# Redesigning a minibinder, swap by swap: a loop, a helix and a cluster of arginines

The target is a restriction endonuclease type IV Mrr domain-containing protein from Rhodobacterales.

Target sequence: MKNVFLARRIVRLIEGAKINVTTEAASHSAIAALLAAQGMDVRSEVRLSAKSRVDLMVETIAIEVKTGHRRADILRQIKRYSEIDEVSEVILATAIAFPKSIKELGGKKLHIASLSRGWL

Starting minibinder, our first reference: SVDDLWIIYLEYSPDNGKVSMKKAFKKALRDFVKENSPGEMKSLEKFLSKIDDDDGGELSEAEQKAFREFLAEYAKSQ

Structure prediction before any mutation:
């Protein structure tokens, strides 16, 4: 699989699905199951450093699920992921309105996947 | 970095907290740029002159565009 489109495919799958957002754990589990059903090798709770554990990873793409945190705190957290060499791109899956103009973190692509769009 | 400027934006311009956030936002940006890239203070002050302090915390569409233009200049300067 050529990975140049993998992050966009993951975003489309997340945004097109009705994902349970009652808790972050429910969203995390639903996304992991969705991506695994598409044949992706999904790793959960991946420790990237002493201070950083990401919800999900597919290859070098870090996927973080947030439903109820302050937006600045979210960005601080995922910025730490972008600073880690093993991470090539970051996907933020969130039910929170987040500026789509933020296209990069640490020189790496940031993708924002809406958890609310699938319920429309 | 540009990442830090976005963090400042999100800290001081929350979805629901609209009143008086622009003044705090301006101060935070001035403090950050003065400490980390003082050569960009002229570009920053050009942007800040476009922000209307009277309407609360959320930037208008035109003000957000001006912010993104400032961020583009900041990124080039490193």
């Amino acid at each position: 699989m050529k990975n140049v489109f993998l992050a966009r495919r993951i975003v489309r799958l997340i945004e097109g699905a009705k994902i349970n957002v009652t808790t972050e754990a429910a969203s995390h589990s639903a996304i992991a199951a969705l991506l695994a059903a598409q044949g992706m090798d999904v790793r959960s709770e991946v420790r990237l450093s002493a201070k950083s554990r990401v919800d999900l990873m597919v290859e070098t793409i870090a996927i973080e699920v947030k439903t109820g945190h302050r937006r600045a705190d979210i960005l601080r957290q995922i910025k730490r992921y972008s600073e880690i060499d093993e991470v090539s791109e970051v996907i933020l899956a969130t039910a929170i309105a987040f500026p789509k103009s933020i296209k990069e973190l640490g020189g790496k692509k940031l993708h924002i996947a809406s958890l609310s769009r699938g319920w429309l | 970095s540009v990442d830090d400027l976005w963090i400042i934006y999100l800290e001081y311009s929350p979805d629901n907290g609209k009143v008086s956030m622009k003044k705090a936002f301006k101060k935070a940006l001035r403090d950050f740029v003065k400490e980390n890239s003082p050569g960009e203070m002229k570009s920053l002050e050009k942007f800040l002159s476009k922000i209307d302090d009277d309407d609360g915390g959320e930037l208008s569409e035109a003000e957000q565009k001006a912010f993104r233009e400032f961020l583009a200049e900041y990124a080039k300067s490193q």

Everything here is computed, structures and outcomes alike: nobody has made or tested any of these binders, so every statement about binding is a prediction.

## E to L at position 11

Our first candidate carries a single swap, E to L at position 11, in the binder's first helix. It is strongly disfavored by the calculation, and the reference stays. In the reference, E11 forms salt bridges with the target's R70 and R76 and rests against A72. With L11, the model settles on no trustworthy placement, so there are no new contacts to read. The likely problem is charge: leucine is greasy and cannot pair with arginine.

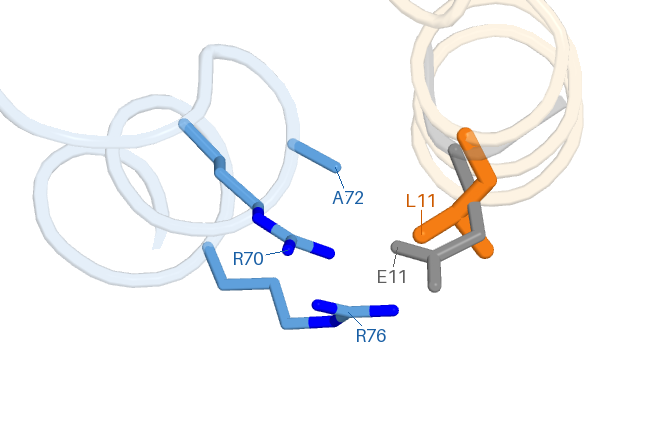
The E to L swap at position 11, with the old side chain in gray, the new one in orange and target residues R70, A72 and R76 in blue. Here and below, any dashes link polar atoms that lie close in one sampled model; only those that persist from model to model count as bonds in the text.

## L to V at position 10, S to I at position 13

Next come two swaps together: L to V at position 10, in the first helix, and S to I at position 13, in the loop that follows. The pair is favored by the calculation and becomes the new reference. L10 touches the target's R71, A72, L75, F98 and P99; V10 keeps all but F98 and adds a backbone hydrogen bond to R71. S13 hardly meets R71, while I13 also makes a backbone hydrogen bond to it. Elsewhere, binder D4 gains a salt bridge with K79. Perhaps a smaller nonpolar residue at 10 is enough here, but we cannot divide the credit.

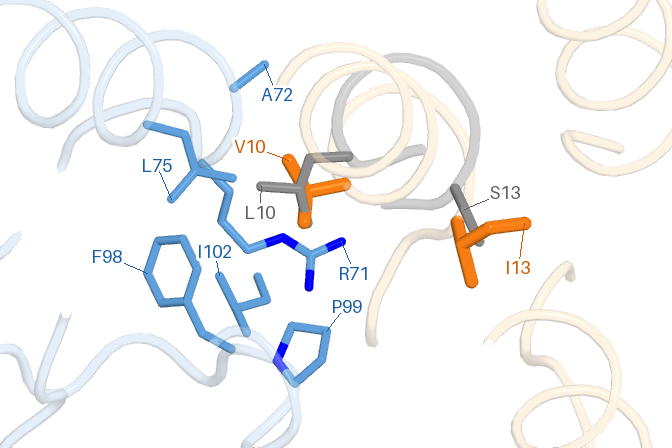
The L10V and S13I swaps, with target residues R71, A72, L75, F98, P99 and I102.

## D to W at position 4, I to V at 7, V to T at 10, E to D at 11

This candidate changes four positions along the first helix: D4 to W, I7 to V, V10 to T and E11 to D. It is strongly disfavored by the calculation. The reference has D4 paired with K79, I7 against A72, L75 and R76, V10 in its nonpolar patch, and E11 bridging R70 and R76. The new version has no reliable pose, so its contacts stay unknown. Losing the negative charge at 4 and putting a polar threonine at 10 may both hurt, but nothing here separates the four.

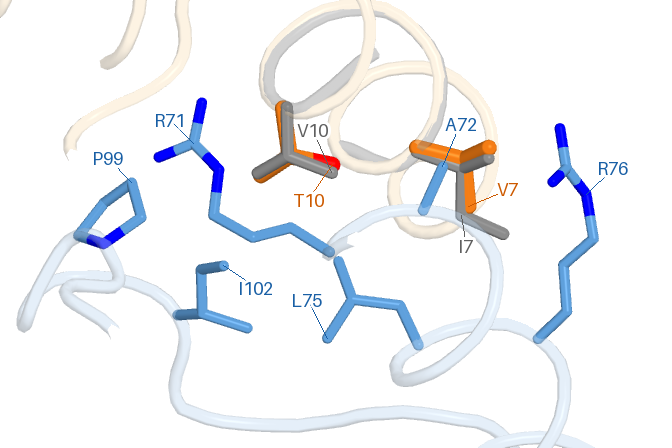
The V10T and I7V swaps, with the variant laid onto the earlier design's pose and target residues R71, A72, L75, R76, P99 and I102.

## V to F at position 10, R to I at position 68

Now V10 becomes F, and R68, on the binder's fourth helix, becomes I. The calculation disfavors this pair strongly. F10 actually touches more of the target, keeping V10's neighbors and adding F98 and I102. Meanwhile I68 only grazes S101, which R68 had touched firmly. W6 also loses S101, Y9 loses P99, and E11 now sits near the target's D73, a like charge. A bulky ring at 10 may crowd its neighbors, though the swap at 68 may share the blame.

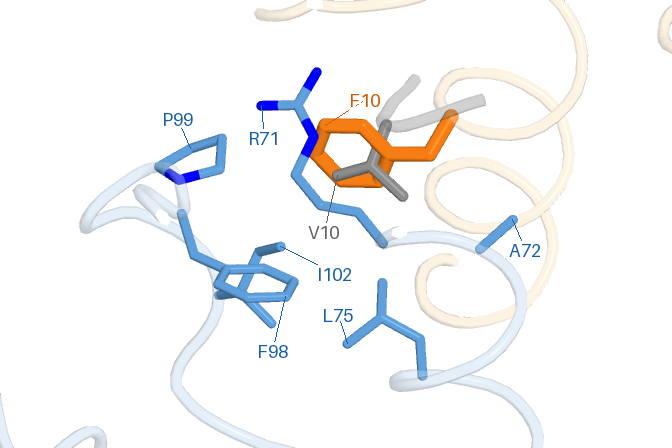
The V10F swap, with target residues R71, A72, L75, F98, P99 and I102.

## E to R at position 11, R to K at position 68

Here the charge at position 11 is reversed, E to R, alongside R to K at 68. This candidate is strongly disfavored by the calculation. E11's salt bridges with R70 and R76 disappear, as does its contact with A72; R11 offers only a backbone hydrogen bond to R71. K68 makes little of S101. D4 also loses its salt bridge with K79. An arginine facing arginines probably invites repulsion, although the second swap clouds the reading.

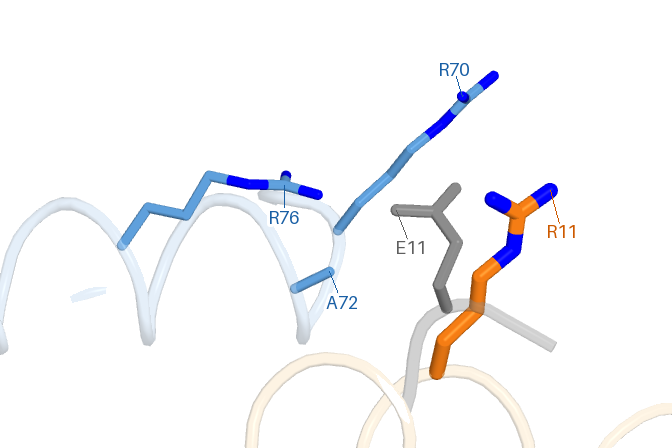
The E11R swap, with target residues R70, A72 and R76.

## V to L at position 10, S to K at position 43

The next candidate returns leucine to position 10 and changes S43, on the third helix, to K. It is disfavored by the calculation, though less severely than the last. L10 regains F98 and adds I102, and binder E58 picks up P99 and a hydrogen bond to the backbone of K100. Against that, D4 loses K79, and W6 loses P99 and S101. Position 43 has no steady target contact in either version. Extra contact at 10 may come at its neighbors' expense.

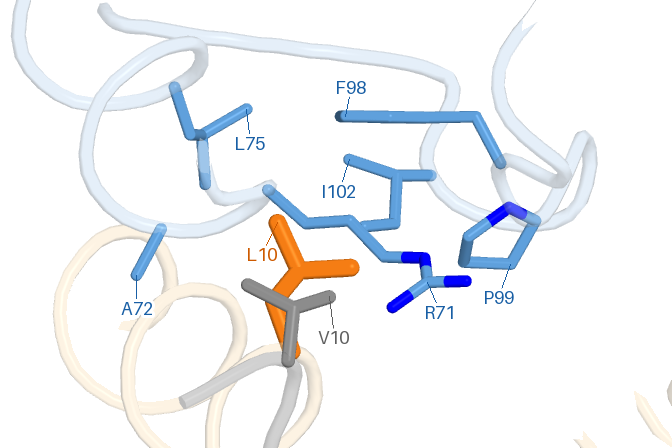
The V10L swap, with target residues R71, A72, L75, F98, P99 and I102.

## P to D at position 14, A to P at 24, E to P at 58, R to L at 68

Four scattered swaps follow: P14 to D in the loop after helix one, A24 to P in helix two, E58 to P in another loop, and R68 to L in helix four. Together they are favored by the calculation and become the reference. P14 scarcely meets R71; D14 makes a backbone hydrogen bond to it. L68 holds on to S101 just as R68 did, while 24 and 58 have no steady target contact before or after. D4's salt bridge with K79 and the backbone bonds from 10 and 13 are lost, yet the result improves. The contacts do not say which swap matters.

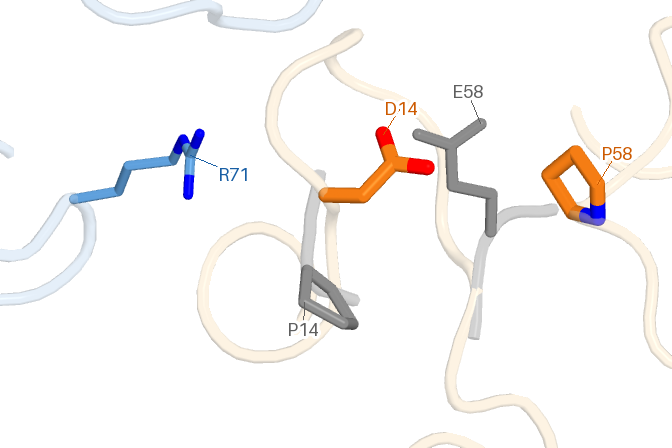
The P14D and E58P swaps, with target residue R71.

## D to Q at position 3

Now a clean test near the start of the first helix: D3 to Q, alone. It is strongly disfavored by the calculation. D3 forms a salt bridge with K79, hydrogen-bonds to the backbone of G106 and touches L105. Q3 still lies against K79 and L105, but the salt bridge and hydrogen bond are gone, and D15 loses its salt bridge with R71. Similar size is evidently not enough; the missing negative charge is the likeliest reason.

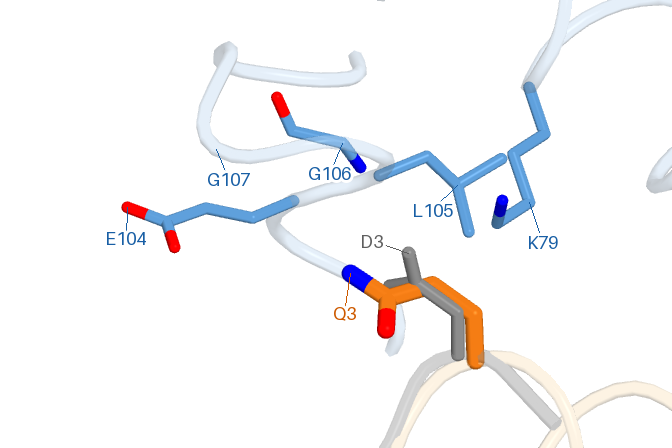
The D3Q swap, with target residues K79, E104, L105, G106 and G107.

## E to N at position 11, D to S at position 15

This candidate removes two acids: E11 becomes N, and D15, in the loop, becomes S. It is strongly disfavored by the calculation. N11 keeps E11's contact with A72, but S15 hardly reaches R71, where D15 had formed a salt bridge. I13 also lets go of R71, while V10 gains a backbone hydrogen bond to it. Less negative charge beside an arginine-rich surface is a plausible cause, shared between two swaps.

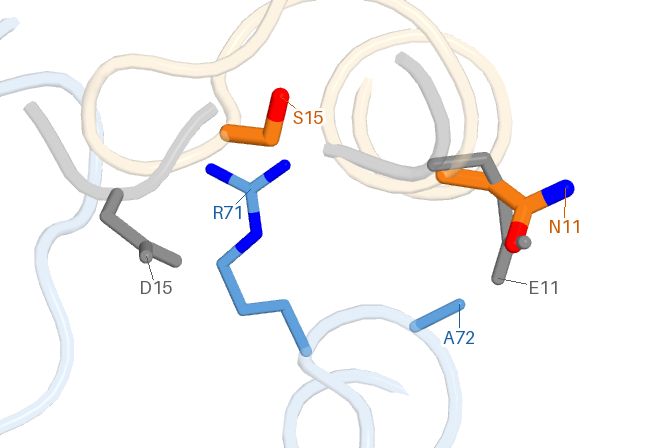
The E11N and D15S swaps, with target residues R71 and A72.

## D to W at position 3, Y to M at 9, E to V at 11, D to W at 14

Four swaps again: D3 to W, Y9 to M, E11 to V and D14 to W. The calculation strongly disfavors the set. W3 spreads over I78, K79, L105, G106 and L110, and W14 reaches F98 and P99, but D3's salt bridge and hydrogen bond vanish. M9 loses P99, V11 scarcely meets A72 and R76, and the whole pose shifts. Broad aromatic contact apparently does not make up for two lost acids and the rest, though no single swap can be blamed.

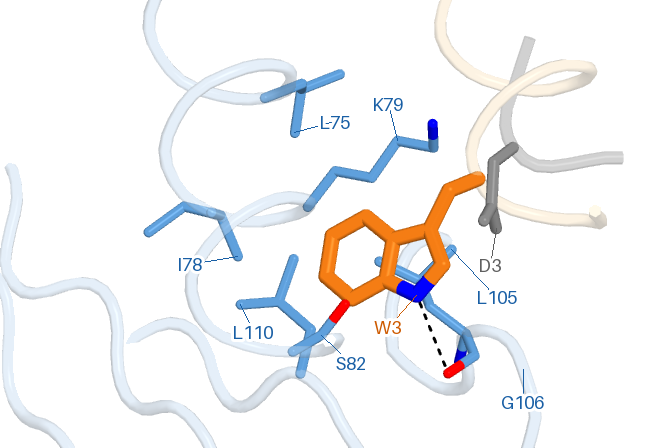
The D3W swap, with target residues L75, I78, K79, S82, L105, G106 and L110.

## D to G at position 3, W to M at 6, Y to L at 9, I to F at 13

Next, D3 becomes G, W6 becomes M, Y9 becomes L and I13 becomes F. This is strongly disfavored by the calculation, and the model gives no dependable pose. What is at stake is clear from the reference: D3's links to K79 and G106, W6 against P99, S101 and I102, Y9 against P99, and I13 against R71. Glycine has no side chain to carry D3's charge, which may be part of the trouble.

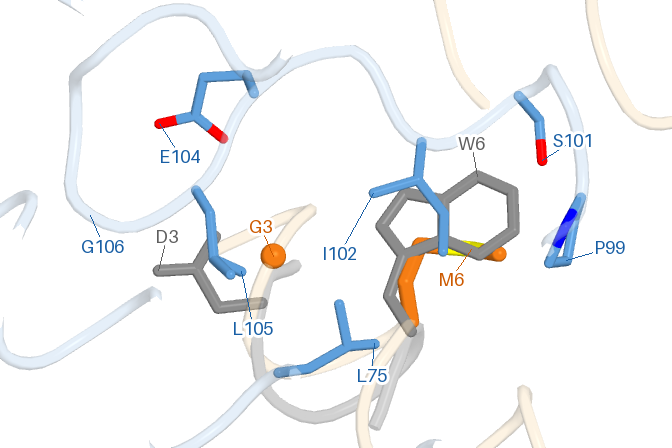
The W6M and D3G swaps, with target residues L75, P99, S101, I102, E104, L105 and G106.

## E to R at position 11, D to E at 15, G to K at 17, L to I at 68

This candidate combines E11 to R, D15 to E, G17 to K and L68 to I. It is strongly disfavored by the calculation, again without a pose we can trust. The reference has E11 on A72, D15 paired with R71, G17 just brushing A97, and L68 on S101. E15 keeps its charge, but R11 and K17 add positive charge near a positive surface, a reasonable suspect among four changes.

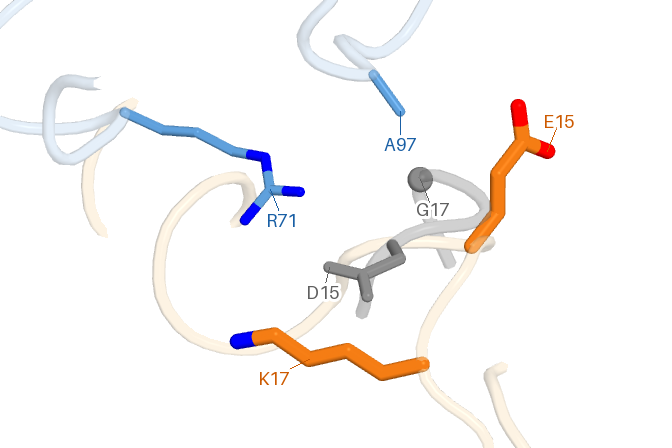
The D15E and G17K swaps, with the variant laid onto the earlier design's pose and target residues R71 and A97.

## D to V at position 15

Position 15 now changes alone, D to V. The swap is disfavored by the calculation, plainly but not drastically. D15's salt bridge with R71 gives way to nonpolar contact with A97, F98 and P99, and I13 loses R71. The new contacts look respectable, so the lost charge pairing is probably the larger effect.

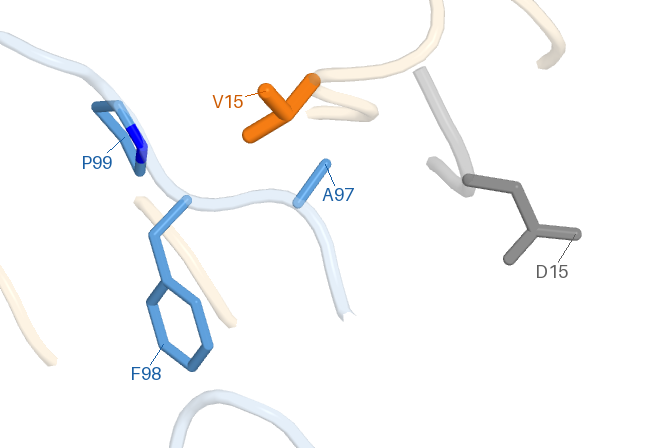
The D15V swap, with the old binder laid onto the new pose and target residues A97, F98 and P99.

## Q to E at position 64

Another single swap, Q to E at position 64 on the fourth helix. It is favored by the calculation and becomes the reference. Oddly, Q64 only grazes S101, E64 has no steady target contact, and D15 even loses its salt bridge with R71. The contacts do not explain the gain. An added negative charge might suit this basic target at longer range, but that is a guess.

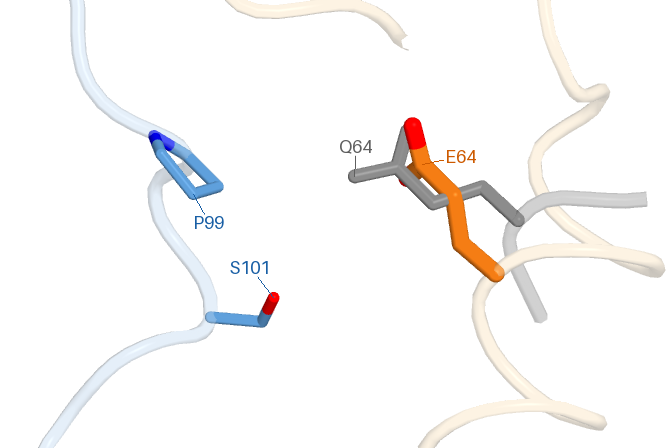
The Q64E swap, with target residues P99 and S101.

## V to F at position 10, S to K at position 77

Phenylalanine returns to position 10, now with S77, near the binder's end, changed to K. The pair is strongly disfavored by the calculation. F10 again gains F98 and I102, E11 forms a salt bridge with R76, and I13 reaches P99. But W6 and Y9 both lose P99, and I7 loses A72. Position 77 touches nothing steadily. The large ring may be displacing its neighbors' contacts.

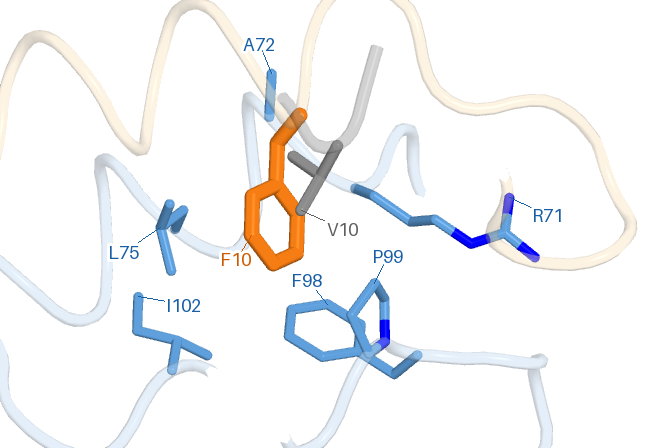
The V10F swap, with target residues R71, A72, L75, F98, P99 and I102.

## I to F at position 7, V to F at 10, G to D at 57, K to S at 76

The last candidate pairs two phenylalanines, I7 to F and V10 to F, with G57 to D and K76 to S. It is disfavored by the calculation. F7 trades A72 for K79, F10 gains F98 and I102, and E11 pairs with R76 but leaves A72. W6 loses P99. Neither 57 nor 76 has a steady target contact. Once more, added aromatic bulk brings contacts without a better prediction.

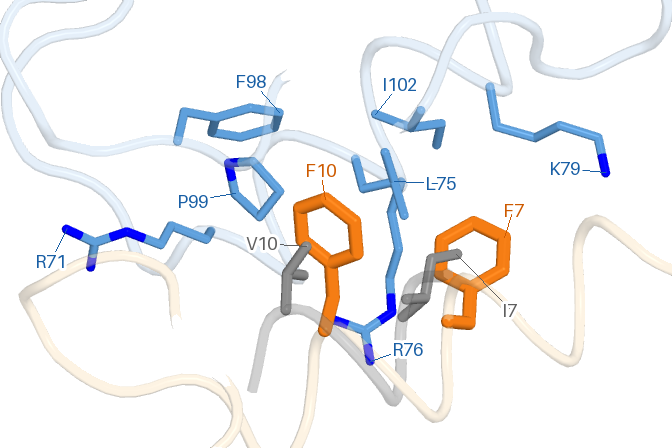
The V10F and I7F swaps, with target residues R71, L75, R76, K79, F98, P99 and I102.

## The best design

The overall best is the Q64E candidate, which also carries L10V, S13I, P14D, A24P, E58P and R68L. The calculation favors it strongly over the starting design.

Final sequence: SVDDLWIIYVEYIDDNGKVSMKKPFKKALRDFVKENSPGEMKSLEKFLSKIDDDDGGPLSEAEEKAFLEFLAEYAKSQ

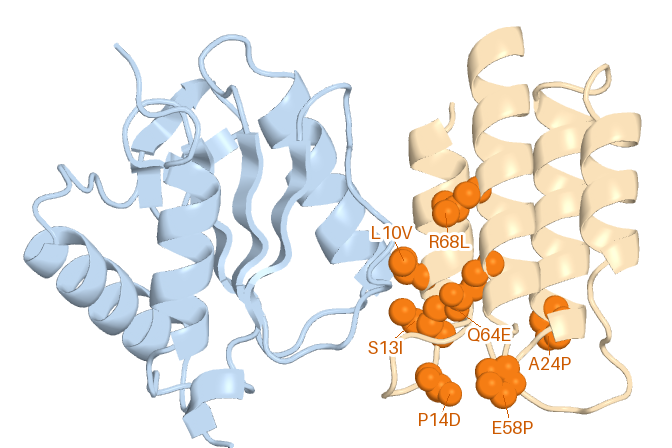
The whole final complex, with the target in pale blue, the binder in pale orange and the side chains that differ from the start as orange spheres.

## What this target wants from a binder

The predictions favor a first helix that sets acids at its edges and nonpolar residues between them. Position 3 wants aspartate, for K79 and the backbone of G106; the lone swap to glutamine makes that case best. Position 11 wants glutamate near R70 and R76: leucine fails there alone, and every other replacement fails in company.

Between them, W6, I7, V10 and Y9 cover A72, L75, P99, S101 and I102. At position 10, valine is the favored choice. Leucine and phenylalanine touch more yet fare worse, though always alongside other swaps, so avoid judging a residue by contact alone. Changes at 6, 7 and 9 are never tested singly, and keeping those residues is simply the cautious choice.

In the loop, I13 and D14 sit well by R71. An acid at 15 is preferred to valine, even though its salt bridge is absent from the best design. On the fourth helix, leucine at 68 keeps S101 company, and glutamate at 64 helps for reasons the contacts leave open. Above all, be wary of placing positive charge against the target's arginines, or of trading a well-paired acid for grease.